Q: The target is the Activator of Hsp90 ATPase homologue 1/2-like C-terminal domain-containing protein from the Bacteroidota/Chlorobiota group.

Target sequence: MSDSIKLTATIPVTPKVVYNAWLNKDEHSAFTKSKAEITKQLHSNFSAFDGYITGRIELLHMNKRIFLTWRTTDFTEDQPDSNVELFFHKVAKGTKIELIHSNLPEGTADKYKKEWKDNYFNLLKAYFGNK

Starting antibody Fv, with heavy (HC) and light (LC) chains each numbered sequentially: VH: EVQLVQSGAEVKKPGASVKVSCKASGYELKMVKLYWVRQAPGQGLEWIGEIKVRDGKTNFNEKFKSRATLTVDTSTSTAYLELSSLRSEDTAVYYCARGNSMEYWGQGTLVTVSS VL: DIQMTQSPSSLSASVGDRVTITCKASQNIKRRLAWFQQKPGKAPKGLIRSANILLSGVPSRFSGSGSGTDFTLTISSLQPEDFATYYCQQNYKGTLTFGQGTKVEIK

The two are predicted to dock like this:
């Protein structure tokens, strides 16, 4: 059995701005206030939060969608990577980010839902909201 | 960028304790592991233990478990290793390292244990 | 404990040589292996994580391969700044063990 999450958040910048910030190591590190290593390159490996999160970029649609594999150091050696899709929808107030996080270890959805809110969406709102 | 700056060299007598500090700068530590590794003169690297900043949980090399204490003060972004009941064979350079693959290392702290 | 055995313990090589260092684990560690470089009097520096993933800022002449028990670090064309001691390190299931080190010296 596996868990899944669906979340949305509105960020007050264009899809181009937030999409490219996500895929830039310096911007990603800045908005999370934590070390990230990521490049805008298909099939490349990435990390965030000093390697707490690791994965691989599997699909890039410019300014619209990122699909990646995803795990944390809390996954066991027997647990496969989960899957993350990020959609960047243009809306009147900026960008509505839609997150679909599937194939999570059973019983972990609530944990990672909180982490997405605390470690990404709230930080993105703060980072771009002071503009 | 990420930097780890450790406290200065220490000279201790057998039976004493030492507390080495490691101040992190650059990025917040909330999801990071911090590691302690030592290197005796002319020898290789030996893992002492690690601490998860998020919850303070530690994991130790069994060799050090009874004598080592790891802490983090998140308000100052400073990690500490305390090693008690020192002996001459504890003479080594003590390193802190950061990241879940030990990507970044401090400059090292020489601890000399002699009578 | 998982023991990590490096070979050779030392080697002499010339600038431009291809250098290969091996690391063997006493049990299957999947891809939970890292490589580090250490110059005399300096702290170690990370090179590779997860057996083959190059860390940021590490020159592309460094590469790693292997899984399970047998791992290799390769320097495709040795440079003057690459003379150092190299360590492998496993981080499988909550323990950490370093290899004994391999000293790469100028010929």
């Amino acid at each position: 059995m596996s868990d899944s999450i669906k979340l949305t958040a509105t960020i007050p910048v264009t899809p181009k701005v937030v999409y490219n910030a996500w895929l830039n190591k310096d911007e990603h590190s800045a908005f999370t206030k934590s070390k990230a290593e990521i490049t805008k390159q298909l099939h490349s490996n990435f990390s965030a939060f000093d390697g707490y999160i690791t994965g691989r970029i599997e699909l890039l649609h410019m300014n619209k969608r990122i699909f990646l594999t995803w795990r944390t150091t809390d996954f066991t050696e027997d647990q496969p990577d989960s899957n993350v899709e990020l959609f960047f929808h243009k809306v009147a107030k900026g960008t509505k980010i839609e997150l679909i996080h599937s194939n999570l270890p059973e019983g972990t959805a609530d944990k990672y839902k909180k982490e997405w809110k605390d470690n990404y969406f709230n930080l993105l709102k703060a980072y771009f909201g002071n503009k | 960028e990420v930097q780890l700056v450790q406290s200065g060299a220490e000279v201790k007598k057998p039976g004493a304790s030492v507390k080495v500090s490691c101040k992190a700068s650059g990025y917040e530590l909330k999801m990071v592991k911090l590691y302690w590794v030592r290197q005796a003169p002319g020898q290789g690297l030996e893992w002492i233990g690690e601490i998860k900043v998020r919850d303070g949980k530690t994991n130790f090399n069994e060799k050090f478990k009874s004598r080592a204490t790891l802490t983090v003060d998140t308000s100052t972004s400073t990690a500490y290793l305390e090693l008690s009941s020192l002996r001459s064979e504890d003479t080594a350079v003590y390193y802190c390292a950061r990241g879940n693959s030990m990507e970044y290392w401090g400059q090292g702290t020489l601890v000399t244990v002699s009578s | 404990d998982i023991q990590m055995t490096q070979s050779p313990s030392s080697l002499s090589a010339s600038v431009g040589d291809r250098v290969t260092i091996t690391c063997k684990a006493s049990q299957n560690i999947k891809r939970r292996l890292a490589w580090f470089q250490q110059k005399p009097g300096k702290a170690p520096k990370g090179l590779i994580r997860s057996a083959n993933i190059l860390l940021s800022g590490v020159p592309s002449r460094f590469s790693g391969s292997g899984s399970g028990t047998d791992f290799t670090l390769t320097i495709s064309s040795l440079q003057p700044e690459d003379f150092a001691t190299y360590y492998c390190q496993q981080n499988y299931k909550g323990t950490l063990t370093f290899g004994q080190g391999t000293k790469v010296e100028i010929k």

A: All structures and effects here are model predictions, untested by experiment.

Q: Round 1 combines HC Y27->N and E28->Y in CDR-H1 with LC Y92->R in CDR-L3. HC Y27 lies against target S29 and K33 to K35, HC E28 shares a backbone hydrogen bond with K33, and LC Y92 touches target E77. What happens?

A: The modelled interface deteriorates sharply, leaving no reliable pose. Losing aromatic surface at HC 27 may contribute, but the replacements cannot be separated.

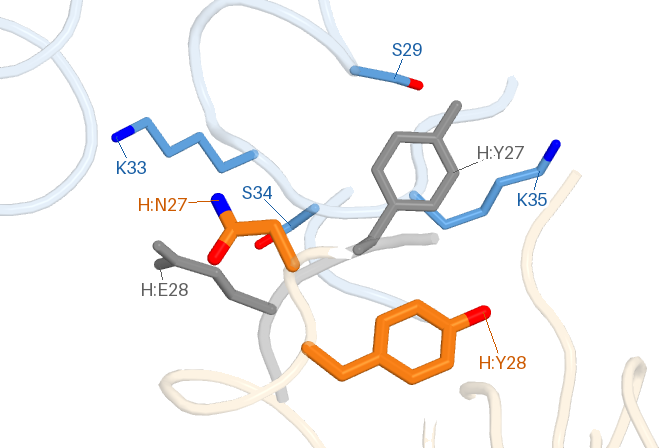
HC Y27->N and E28->Y, overlaid on the earlier pose near target S29 and K33 to K35, with old side chains gray, new ones orange and target residues blue. In every panel, a dashed line is a polar contact in that particular model; only those that persist from model to model count as bonds in the text.

Q: Round 2 tries HC Y27->W, HC Y104->F and LC Y92->P. HC Y104, in CDR-H3, only grazes target K35 and E37.

A: This is predicted to impair binding severely, and the antibody's placement becomes uncertain. Tryptophan may be too bulky, or proline may distort CDR-L3.

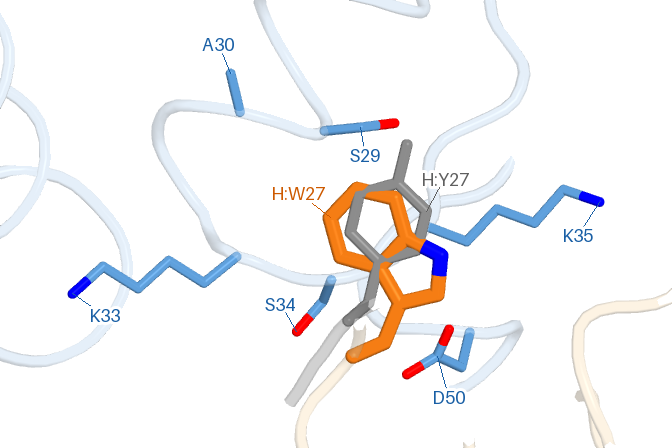
HC Y27->W near target S29, K33, K35 and D50.

Q: Round 3 pairs LC Y92->H with HC N100->I in CDR-H3. The asparagine hydrogen-bonds to target D50's backbone and touches G51 and T73.

A: The modelled interface deteriorates. HC I100 still touches G51 and T73 but loses the D50 bonds, a plausible cost. LC H92 hydrogen-bonds to target E77, while LC K30 loses its bond to that residue's backbone.

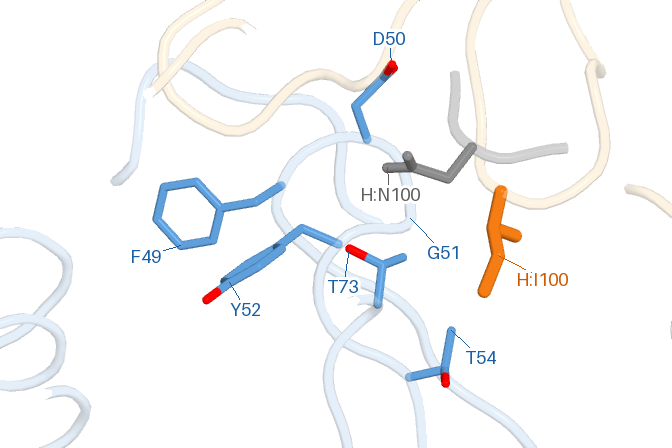
HC N100->I beside target D50, G51 and T73.

Q: What about round 4, HC N100->R with V32->L? This CDR-H1 valine rests against target D50.

A: Predicted binding suffers badly, with no dependable pose. Both side chains grow, perhaps crowding the D50 loop.

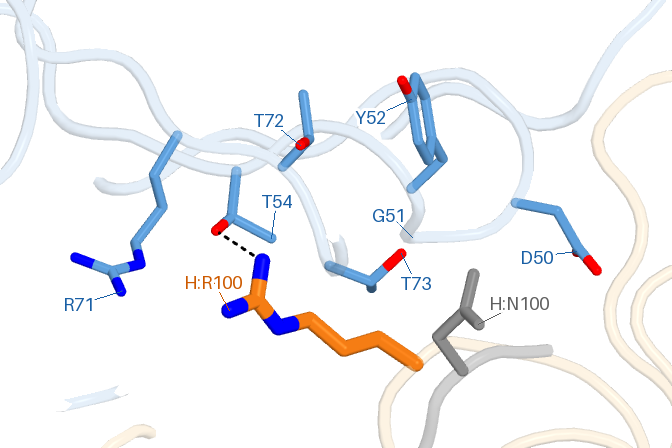
HC N100->R near target D50, G51, R71 and T73.

Q: Round 5 combines HC N100->I and LC Y92->H with HC M31->F. The methionine, in CDR-H1, contacts target F49, Y52 and E115.

A: The modelled interface improves, and this becomes the working design. HC F31 keeps those neighbours and adds target N119. HC I100 meets G51 and T54, and HC G99 gains a backbone bond to D50. Only F31 distinguishes this from round 3, so it earns the credit here, probably because its rigid ring suits the target's aromatic patch.

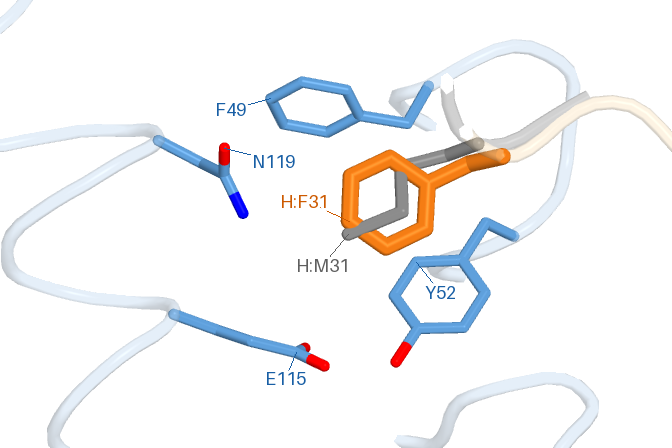
HC M31->F among target F49, Y52, E115 and N119.

Q: Round 6 makes HC V32->I, beside target D50, and LC R49->S, at a framework position brushing target N45, F46 and T54.

A: The pair is predicted to impair binding greatly, and no trustworthy pose emerges. As in round 4, a larger residue at HC 32 may not fit, though neither round isolates it.

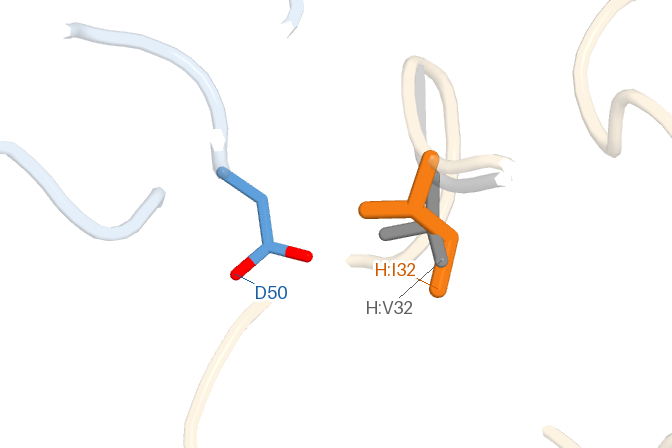
HC V32->I next to target D50.

Q: Round 7 brings HC Y27->V, LC R49->K and LC I53->T. The isoleucine, in CDR-L2, leans on target N45.

A: The modelled interface deteriorates steeply, and the docking is unresolved. Valine and threonine both offer less nonpolar surface than the residues they replace, which could matter.

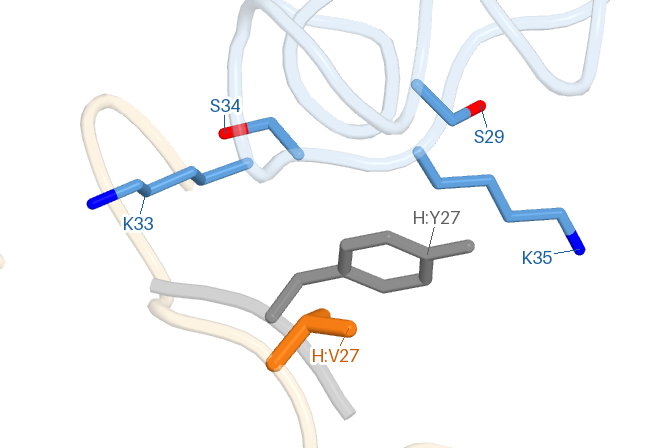
HC Y27->V near target S29 and K33 to K35.

Q: Round 8 tests HC I100->Y, LC R49->K and LC S56->R. HC I100 contacts target G51 and T54, and LC S56, in CDR-L2, hydrogen-bonds to target E37.

A: These are predicted to impair binding. HC Y100 touches target G51, Y52 and T73. LC R56 forms a salt bridge with E37 but also approaches the positive K25, so repulsion may offset the gain. LC K49 makes no lasting contact, and LC I53 leaves target N45.

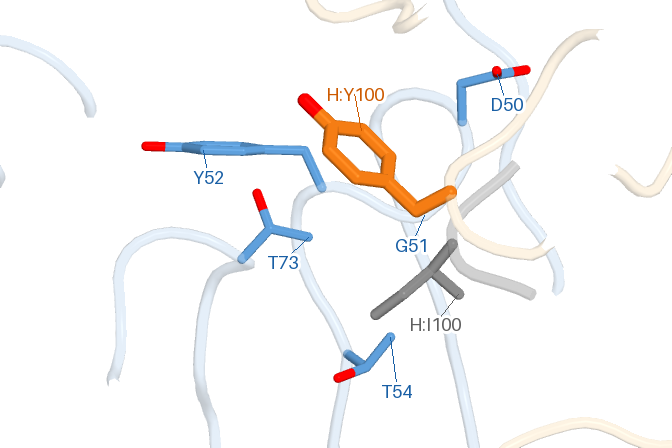
HC I100->Y near target G51, Y52 and T73.

Q: In round 9 come HC F31->N, HC V32->K and LC K93->R. The HC pair covers target F49, D50 and Y52, while LC K93, in CDR-L3, makes a backbone hydrogen bond to target E77.

A: Predicted binding falls far, without a credible pose. Polar residues probably serve this aromatic patch poorly, even with D50 available to pair with a lysine.

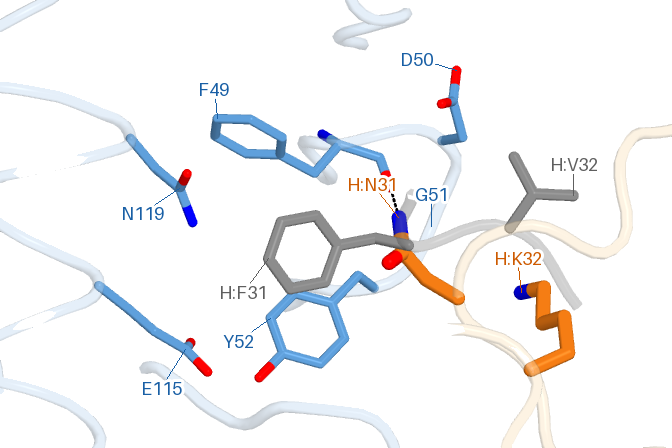
HC F31->N and V32->K near target F49, D50 and Y52.

Q: Round 10 is LC L96->I alone, at a CDR-L3 position with no persistent target contact.

A: The modelled interface improves, so the working design takes it. LC I96 also stays clear of the target. HC R54 now lies against target Y52, and HC V2 loses a contact with target K35. The contacts do not explain the gain, which may come from an indirect shift in the loops.

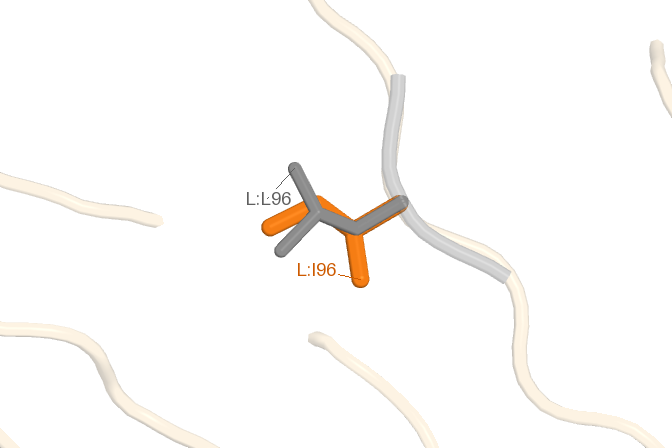
LC L96->I, with no target residue close enough to draw.

Q: Round 11 joins HC Y27->E, HC Y104->D and LC K93->N. Both tyrosines now touch target K35, and LC K93 bonds to target E77.

A: The modelled interface deteriorates drastically and cannot be placed reliably. Acids beside the target's lysines look complementary, but may not make up for the lost rings.

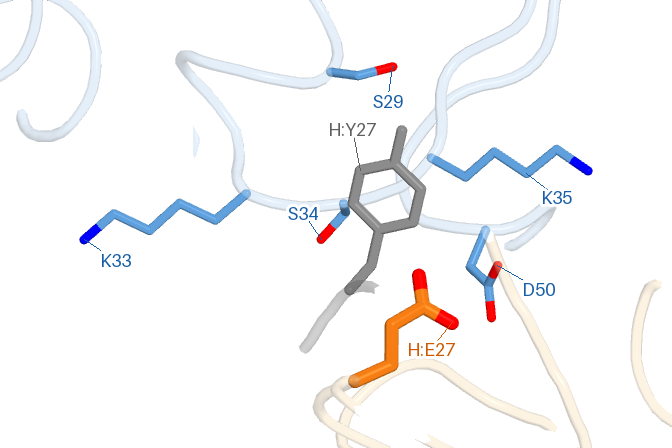
HC Y27->E near target K33, K35 and D50.

Q: Round 12 tries LC K30->R and LC R49->Y. The CDR-L1 lysine forms a salt bridge with target D78, while LC R49 skims target N45, F46 and T54.

A: This is predicted to improve binding, and both enter the working design. LC R30 keeps the salt bridge and adds a hydrogen bond to target E77's backbone, while LC Y49 just brushes N45. Elsewhere, HC I100 reaches target S47, and HC V2 and F31 regain K35 and E115. Arginine's broad charged tip may suit the acidic loop, though the credit is shared.

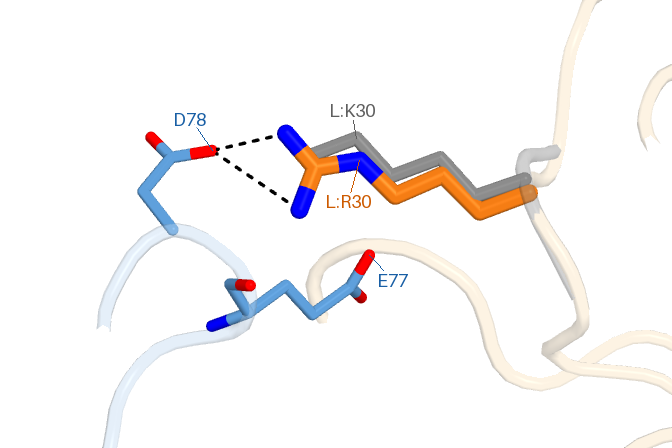
LC K30->R beside target E77 and D78.

Q: Round 13 changes only HC E28->M. The glutamate lies against target K33, and their backbones are hydrogen-bonded.

A: That is predicted to impair binding heavily. HC M28 hardly reaches K33, and the backbone bond disappears. The side chain may help hold the two backbones together.

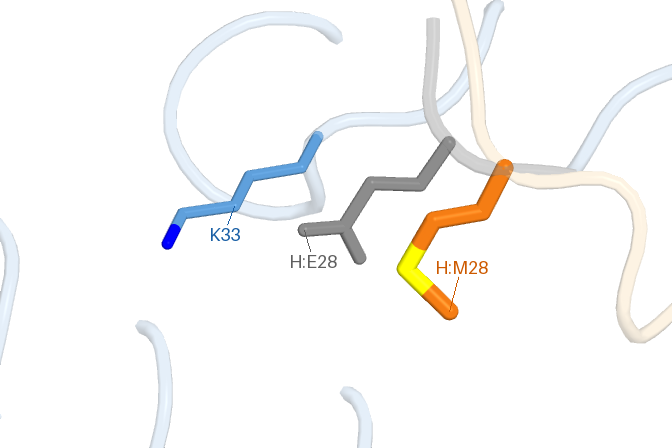
HC E28->M beside target K33.

Q: Round 14 couples HC R98->T with LC I53->L. The CDR-H3 arginine forms a salt bridge with target D50, and the isoleucine touches target N45.

A: The modelled interface deteriorates greatly, with no settled pose. Removing D50's charge partner seems the likelier cause, though leucine cannot be cleared.

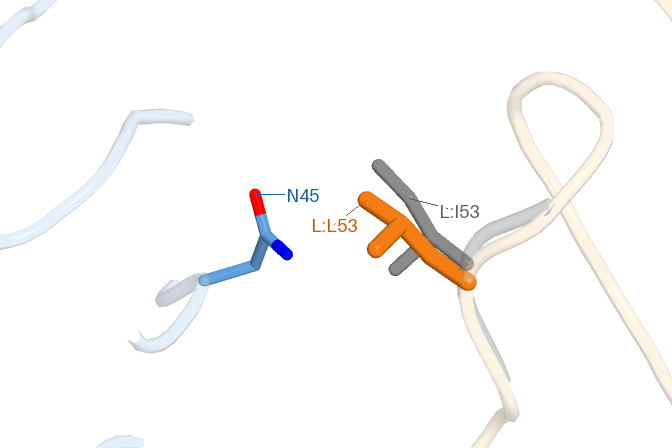
LC I53->L, overlaid on the earlier pose beside target N45.

Q: Round 15 alters CDR-H3 with HC R98->Y, G99->E and I100->V. The first two bond to target D50, and the third contacts S47 and G51.

A: Predicted binding drops steeply, and the pose is again unreliable. Removing a positive charge and adding a negative one near D50 probably creates repulsion.

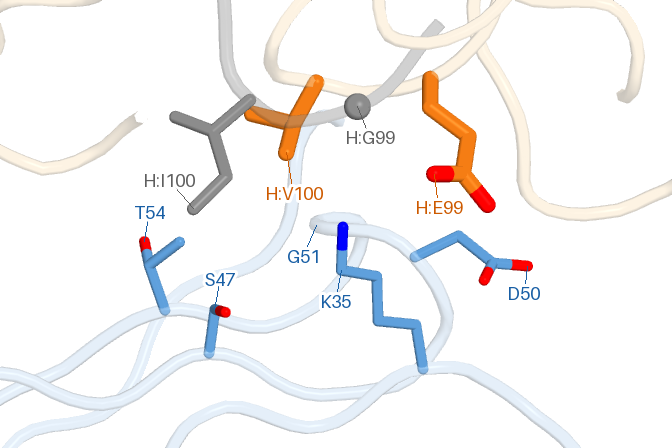
HC G99->E and I100->V near target S47, D50 and G51.

Q: Round 16 makes HC E28->K, at the contact with target K33, and LC R30->K, at the bonds to target E77 and D78.

A: The modelled interface deteriorates. HC K28 preserves the backbone bond and contact with K33, so these do not require an acid. LC K30 keeps D78 but loses E77's backbone, and HC F31 loses target E115. Those losses, or the like charge beside K33, could be responsible.

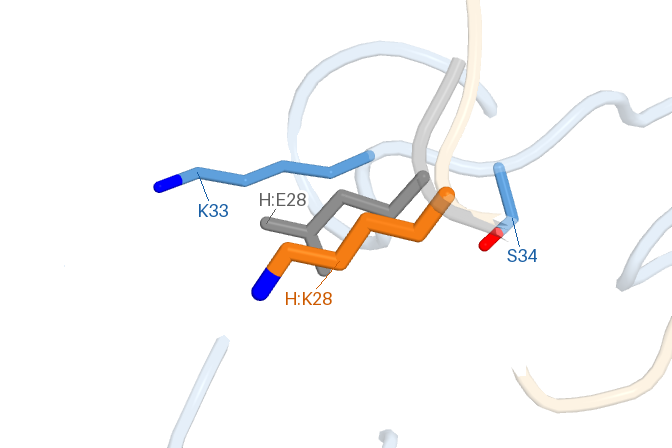
HC E28->K beside target K33 and S34.

Q: Which design comes out best?

A: The working design from round 12, carrying HC M31->F and N100->I with LC K30->R, R49->Y, Y92->H and L96->I. Its interface is modelled confidently, and it is predicted to bind far better than the start.

Its sequence: VH: EVQLVQSGAEVKKPGASVKVSCKASGYELKFVKLYWVRQAPGQGLEWIGEIKVRDGKTNFNEKFKSRATLTVDTSTSTAYLELSSLRSEDTAVYYCARGISMEYWGQGTLVTVSS VL: DIQMTQSPSSLSASVGDRVTITCKASQNIRRRLAWFQQKPGKAPKGLIYSANILLSGVPSRFSGSGSGTDFTLTISSLQPEDFATYYCQQNHKGTITFGQGTKVEIK

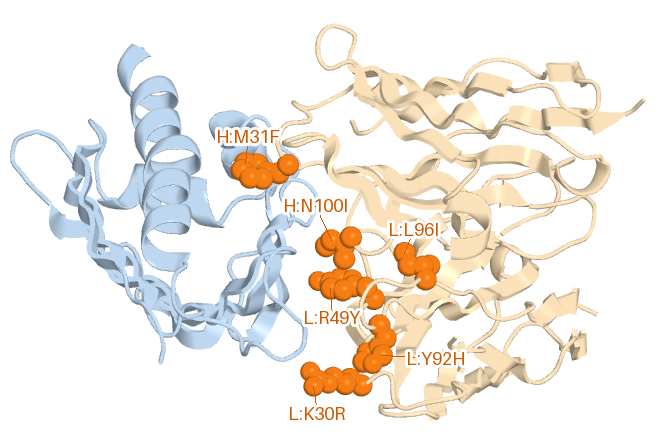
The final complex, with the target pale blue, the binder pale orange and side chains that differ from the start as orange spheres.

Q: What does this target want from a binder?

A: The predictions favor phenylalanine at HC 31 against target F49 and Y52, with tyrosine at HC 27 and glutamate at HC 28 along the K33 to K35 loop. Around target D50 they favor HC R98's positive charge, with compact HC V32 and G99. HC I100 fits beside G51, but is only seen to succeed alongside F31.

Other target acids meet positive partners: HC K52 at D74, HC R54 at E115, and LC R30 and R32 at D78 and E77, where LC H92 adds a hydrogen bond. Away from the target, LC 96 favors isoleucine over leucine.

The predictions argue against methionine at HC 28. More tentatively, since these replacements come in groups, they discourage replacing HC Y27 or R98, enlarging HC V32, or placing acids near target D50 and positive charges near target K25 or K33.